# Side-chain replacements in a minibinder against a Chromatiales peptidase A2 domain-containing protein

A proline in a long loop near the C terminus marks one side of the site studied here, which extends across neighbouring strands lined with both nonpolar and polar residues. The target is a peptidase A2 domain-containing protein from Chromatiales, possibly a single domain of it, and the binder is a helical, 94-residue minibinder. All structures and binding effects below are predicted by computation, and none has been measured.

Target: MMLPIPMLADDQITVPMHDKGTATYYVPVSIAGWGTGDFLVDTGASHMAINQAALNSLKANDQADYIKHLIGTLADGGQITVPVYRIASVMIGQDCVLTNVEAAVFPGQTRNILGLSALRQAAPFQFAVDPPTLVLDGCQPDTHTANLD

Starting binder: SPITVDELFRNIKRLFYFVLALVAFSETRPLSLEKIERFIRRFIRRKGLDIDVERIMAMIREAKEKGNMKKLRDELGKFFSEAIKRLRKKLREQ

The two are predicted to dock like this:
């Protein structure tokens, strides 16, 4: 059965990006329970990436839940295991609110990365140039698990 | 694209998480109640939902005034569960 839903104008969200000097483009991202930072827009990253200090703040505010670990191989052949957390509330720019975003947590002073786990929730999206702009057509909350049943 | 019945139920659940996120952001950044209401109304329009925004906003205002944000999650949960039940009942009557 198909319910009649009126056609609405598409509410496209545009977020200015800034180049930090090596054709690497960053956008402001806010995470409830942590704050705001610049995130590298990286479609080659499977997950949003944050550091341990950000995770500690999120856990203290009940804004992150552990999911799993990822196992990777370092350049020297060693293995690194990083935890993946579900981050409750993420905002790209001023208007794109996402929920239940998976983030990998890296040690040290790693760059914040806006990877596919976040960008997928905002798809379709465009990486536009001149001026550098991230265009987000599909920002919506994720209900990967049904918590109201 | 046509919206399926399952998508309508998922969008009510999406709105629940959206409201929780807006409230969480409002505690640590300048996100006014007016902007929260605008975001909620936009979501409802885009998804064709029949949801009482005034009641959502009344619950948020009360929780902020009394400082009881834990109670707010429970009240919103009940409200959205009732909204799902109402939609389910409406669809049975067709």

The binder's first helix runs from the target's C-terminal loop, which holds that proline, P141, to the strand residues around target I31 and S89. Its second and fourth helices add flanking contacts. Each step makes replacements in the baseline, the best design up to that point, and is compared with it.

## 1. I3F/F25T

Binder I3, in the N-terminal loop, has no lasting contact with the target, while F25 in the first helix lies against target S30, I31, A32, S89, V90 and M91. The double replacement comes out far behind in the prediction. No reliable binding mode emerges. Threonine is probably too small to cover this largely nonpolar patch, although I3F may contribute.

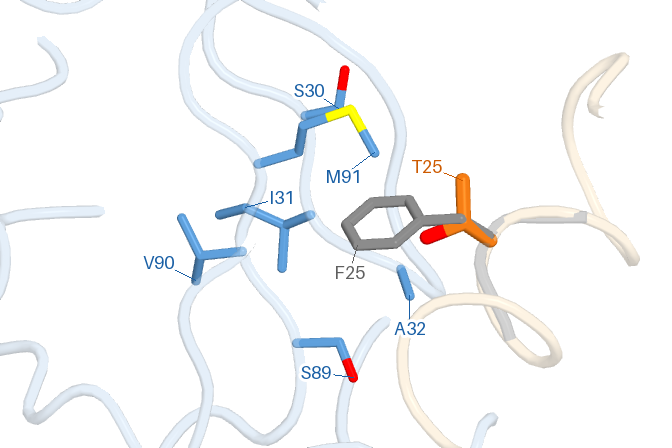
F25T beside target I31, A32, S89 and M91, with the variant laid onto the earlier pose, the old side chain gray, the new one orange and target residues blue. Throughout, dashed lines are the polar contacts of just the one model drawn; the discussion ignores those that don't recur across predictions.

## 2. F25E

The same phenylalanine, covering the target patch around I31 and M91, is now replaced alone. This is predicted to be severely damaging, and the binder again lacks a dependable placement. Burying a carboxylate there would plausibly cost hydration with no positive partner to compensate.

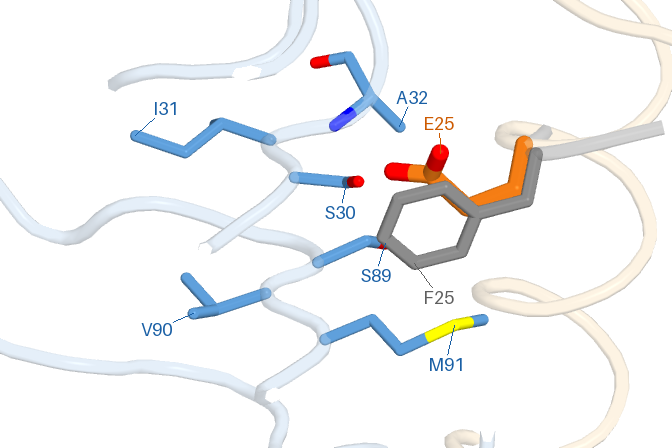
F25E, laid onto the earlier pose, near target S30, I31, A32 and M91.

## 3. L91M

Binder L91 sits near the end of the fourth helix without steadily touching the target. Methionine is predicted to be tolerated, with essentially no change, and is not retained. It also stays clear of the interface, so this conservative exchange presumably has little to act on.

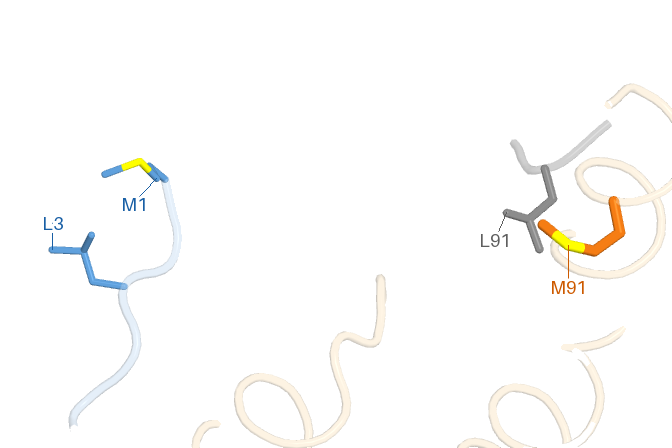
L91M with target M1 and L3.

## 4. K13R/A21S

In the first helix, binder K13 rests on target A146 and L148, and A21 on target S89. The variant is inferior by the score. The new serine hydrogen-bonds to target S89, and binder R45 gains a salt bridge to target D11, but R13 makes no steady contact. Binder R14 also loses its hydrogen bond to the target P141 backbone, and Y17 leaves target T99. The added polar contacts apparently fail to repay these losses, and neither replacement can be singled out.

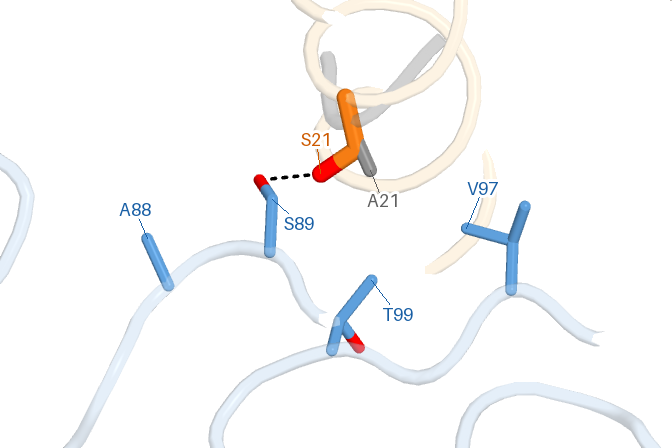
A21S among target A88, S89, V97 and T99.

## 5. R14E

Binder R14, in the first helix, lies along target Q140, P141 and T143 and hydrogen-bonds to the P141 backbone. Reversing its charge comes out behind in the prediction. Glutamate touches only target D142 and T143, and binder K47 loses its hydrogen bond to target Q140. A shorter side chain that cannot donate a hydrogen bond, set beside an aspartate, seems poorly suited to this loop.

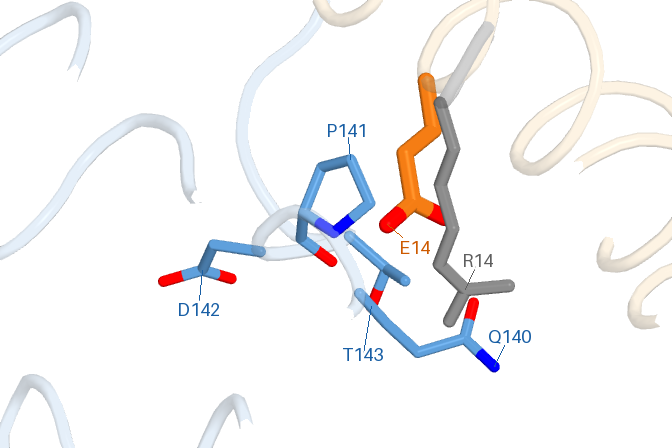
R14E against target Q140, P141, D142 and T143.

## 6. V5I/A24V

Both positions are in the first helix, where binder V5 is off the interface and A24 just grazes target A32, Q63 and S89. Together the replacements are predicted to be strongly damaging, leaving no trustworthy model of the complex. Valine may crowd a close approach to the target, and β-branched residues are less favourable in helices than alanine, but V5I cannot be excluded as a cause.

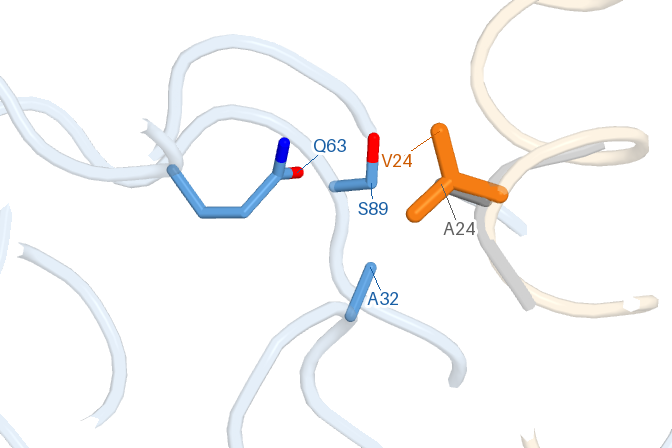
A24V near target A32, Q63 and S89.

## 7. F16W/F18W/R29L

Binder F16 contacts target L148, F18 covers target V97 and P141, and R29, in the loop after the first helix, hydrogen-bonds to target S30 and Q94. By the score, the triple replacement is inferior. W16 adds contact with target A146 and W18 keeps the old partners, but L29 only brushes target S30 and T36. Binder R14 and K47 lose hydrogen bonds to the C-terminal loop. Either the bulkier rings or the missing arginine could be responsible.

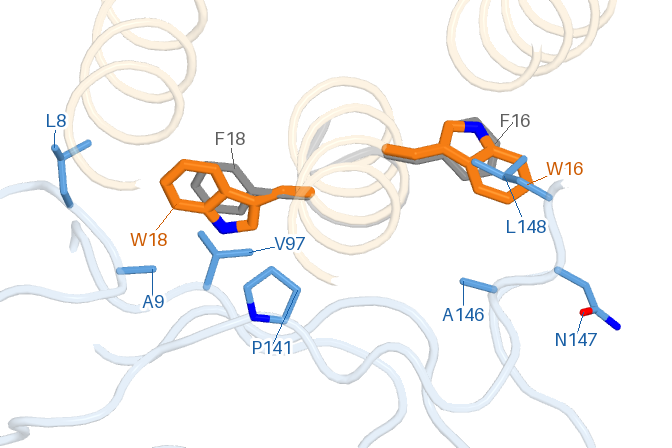
F18W and F16W with target V97, P141, A146 and L148.

## 8. F16I/Y17F/F18R

These consecutive aromatics of the first helix meet target L148 (binder F16), T99 and T143 (Y17), and V97 and P141 (F18). The prediction puts the variant far behind, and no convincing pose is found. Placing a charge on the nonpolar valine and proline is a likely cause, though the loss of a ring at 16 and a hydroxyl at 17 may also matter.

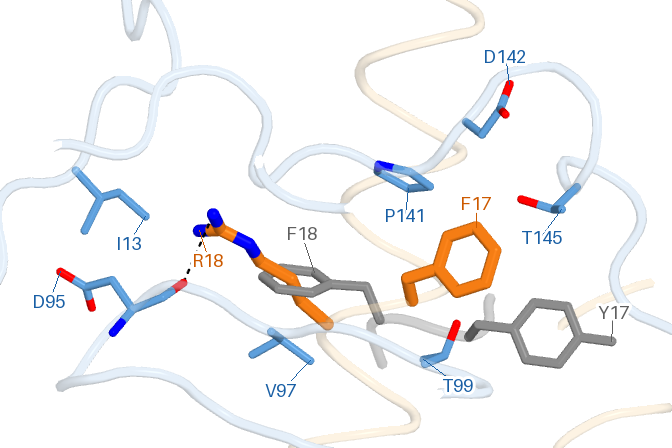
F18R and Y17F near target V97, T99, P141 and T145.

## 9. Y17M/S32T

Binder Y17 lies on target T99 and T143, whereas binder S32, in the loop before the second helix, has no persistent target contact. This pair comes out far ahead in the prediction and becomes the baseline. M17 settles against target T99 and A146, and binder F80 gains contact with target L148, although R14 loses its backbone hydrogen bond and A21 leaves target S89. A slender, flexible, nonpolar side chain may fit between the target's strand and loop better than a rigid ring. T32 remains off the interface, which points to methionine without isolating it.

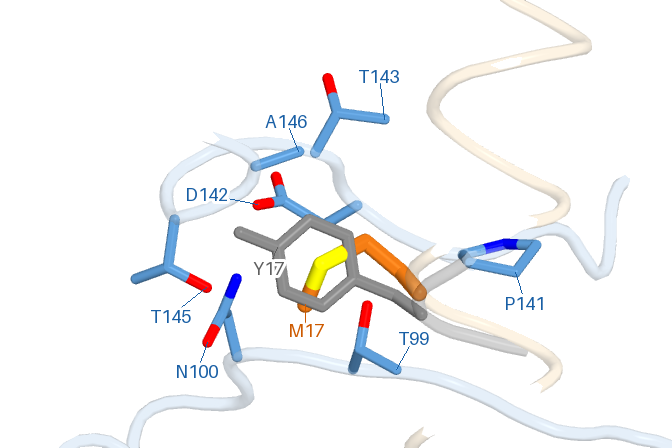
Y17M among target T99, P141, T143 and A146.

## 10. R14L/A24M/S81N

Binder R14 contacts target Q140, P141 and T143, A24 skims target A32, Q63 and S89, and S81 in the fourth helix grazes target L148 and D149. The combination is markedly inferior by the score. The binder shifts, with L14 reaching target D142 and L148, M24 pressing on target A32, and N81 out of contact. Binder Y17's successor, M17, leaves target T99, and F16 leaves target L148. A nonpolar residue at 14 or extra bulk at 24 could each displace the helix.

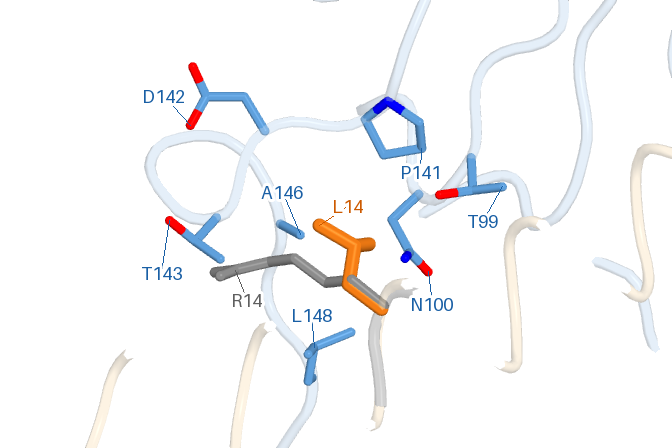
R14L near target P141, D142, T143 and L148, with the old binder laid onto the new pose.

## 11. F25M

Binder F25 still spans target S30 to A32 and S89 to M91. Methionine here is predicted to be damaging. It touches the same residues, so the local contacts do not explain the result, although binder R14 loses its packing on target Q140 and P141. Nonpolar character alone seems insufficient at 25, and shape or rigidity may matter too.

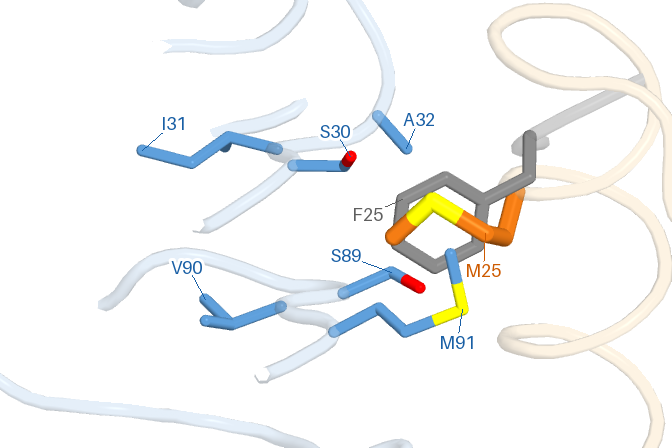
F25M over target S30, I31, A32, S89, V90 and M91.

## 12. M17R

Binder M17 fills the space by target T99 and A146. With arginine, the design falls far behind in the prediction. R17 only grazes target T99 and N100, the binder moves, and R14 comes away from target Q140 and P141. A new salt bridge from binder K35 to target D95 does not rescue it. The space probably cannot accommodate a large, charged head group.

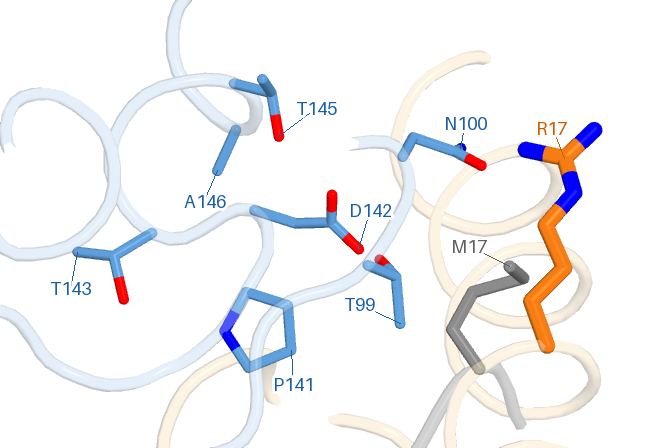
M17R near target T99, N100, T143 and A146.

## 13. K13R/R46K

In this baseline, binder K13 lies on target T143 and A146, and R46 in the second helix has no stable partner. Exchanging the two basic residues is inferior by the score. Yet R13 keeps both contacts and adds a salt bridge to target D149, while K46 lightly touches target D10 and D11. The contacts offer no explanation, though both variants containing K13R have fallen behind.

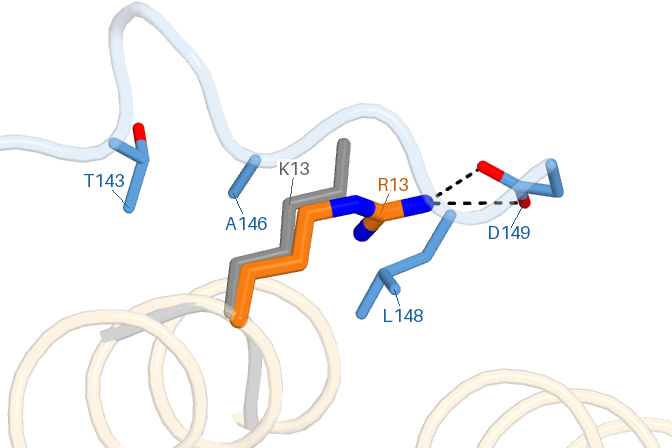
K13R with target T143, A146, L148 and D149.

## 14. R14F

Binder R14, lying along target Q140, P141 and T143, is the only residue replaced. Phenylalanine is predicted to be highly damaging. The ring touches target P141, D142, T143, A146 and L148, but the binder is repositioned and M17 loses target T99 and A146. As with leucine, a nonpolar residue at 14 appears to seek a different part of the loop at its neighbours' expense.

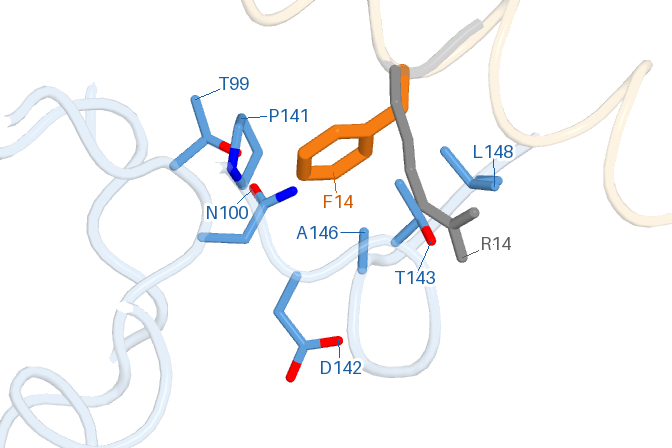
R14F near target P141, D142, T143, A146 and L148, with the old binder laid onto the new pose.

## 15. F16Y

Binder F16 now rests on target A146 and L148. Tyrosine is predicted to be advantageous and joins the baseline. Its partners are unchanged and no new hydrogen bond appears, so the contacts leave the gain unexplained. The hydroxyl may suit a partly exposed position while the ring preserves the packing.

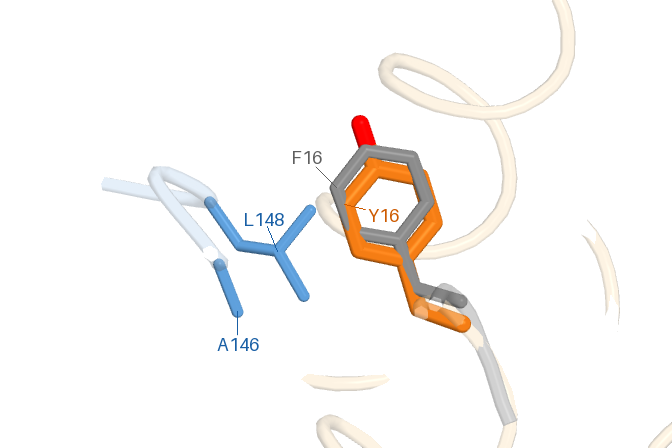
F16Y against target A146 and L148.

## 16. F25L/R29I/F39L

Binder F25 covers the target patch around I31 and M91, R29 no longer has a steady partner, and F39 in the second helix touches target D95. The resulting design is superior by the score, and all three replacements carry forward. L25 keeps target S30, I31, A32 and M91, I29 leans on target S30, and L39 stays on target D95. Binder T28 and K35 gain hydrogen bonds to the backbones of target G33 and Q94, respectively. Compact aliphatic side chains may let this end of the binder sit closer, but their separate contributions are unknown.

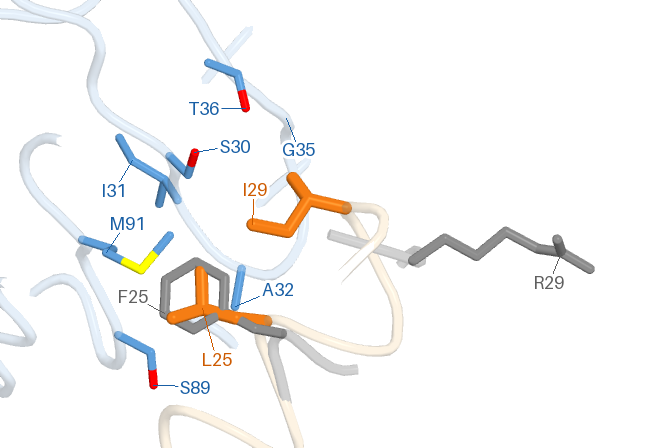
F25L and R29I with target S30, I31, A32 and M91.

## 17. T4S/R14K/N68D

Binder T4 and N68 lie in loops without steady target contact, and R14 meets target Q140, P141 and T143. The set is predicted to be tolerated but brings no clear gain, so the baseline stands. S4 and D68 remain off the interface. K14 contacts target P141 and T143 and hydrogen-bonds to Q140, which binder K47 releases. Lysine presumably preserves what glutamate, leucine and phenylalanine lack: a long, flexible chain with a positive tip.

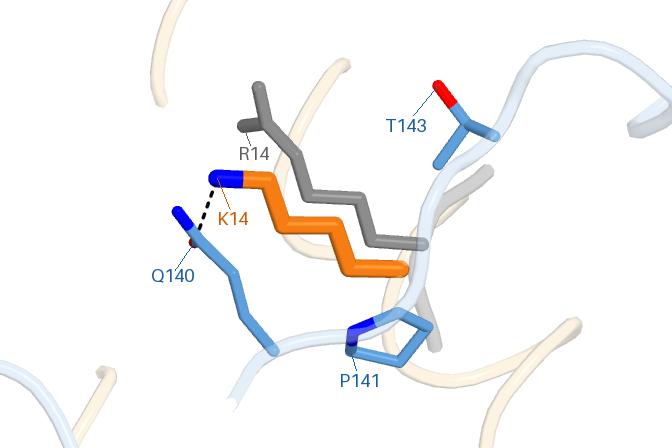
R14K beside target Q140, P141 and T143.

## 18. A24S/R42H/S81A

Binder A24 grazes target A32, Q63 and S89, and S81 grazes target L148. R42, in the second helix, hydrogen-bonds to the target D10 backbone and forms a salt bridge with target D95. The variant comes out level in the prediction and is not adopted. S24 and A81 keep their light contacts, H42 makes no steady ones, and binder T28 gains packing on target A32. The arginine's bonds may therefore be worth little, unless the other replacements offset their loss. Serine is apparently small enough for position 24.

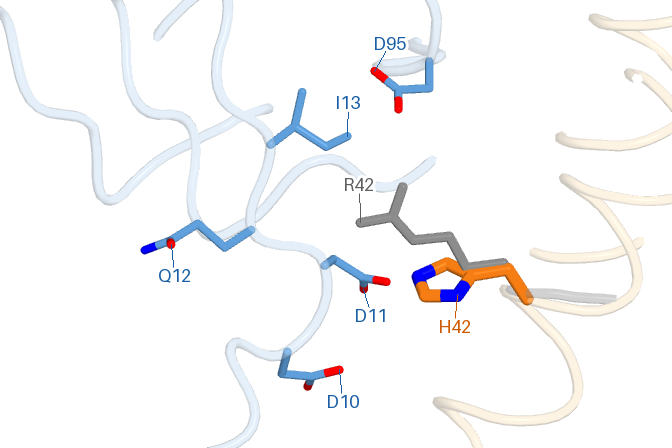
R42H near target D10, D11 and D95.

## What the predictions favor

The best design is that of step 16, carrying F16Y/Y17M/F25L/R29I/S32T/F39L. It is far superior to the start by the score, and its interface is predicted with confidence.

Final binder: SPITVDELFRNIKRLYMFVLALVALSETIPLTLEKIERLIRRFIRRKGLDIDVERIMAMIREAKEKGNMKKLRDELGKFFSEAIKRLRKKLREQ

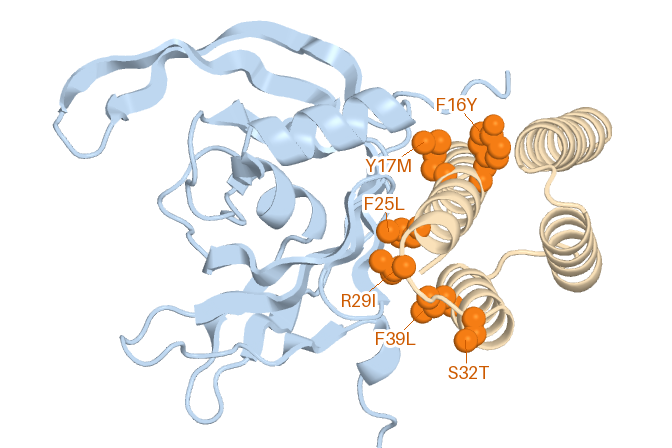
The final complex, with the target pale blue, the binder pale orange and the side chains that differ from the start shown as orange spheres.

The binder's first helix carries the modelled interface. The predictions favor arginine or lysine at 14 along target Q140, P141 and T143, tyrosine at 16 on target A146 and L148, and methionine at 17 beside target T99 and A146. Position 25 suits phenylalanine, or leucine together with I29 and L39, over target I31, A32 and M91. K13 and F18, the latter on target V97 and P141, are best kept, as is a small residue at 24, although these positions were varied only alongside others.

The replacements to avoid are acidic or nonpolar residues at 14, arginine at 17, and glutamate or methionine at 25. Threonine at 25, valine or methionine at 24 and arginine at 18 are also suspect. Added salt bridges do not by themselves improve predicted binding, which appears to depend more on keeping the first helix seated on both the target's strands and its C-terminal loop.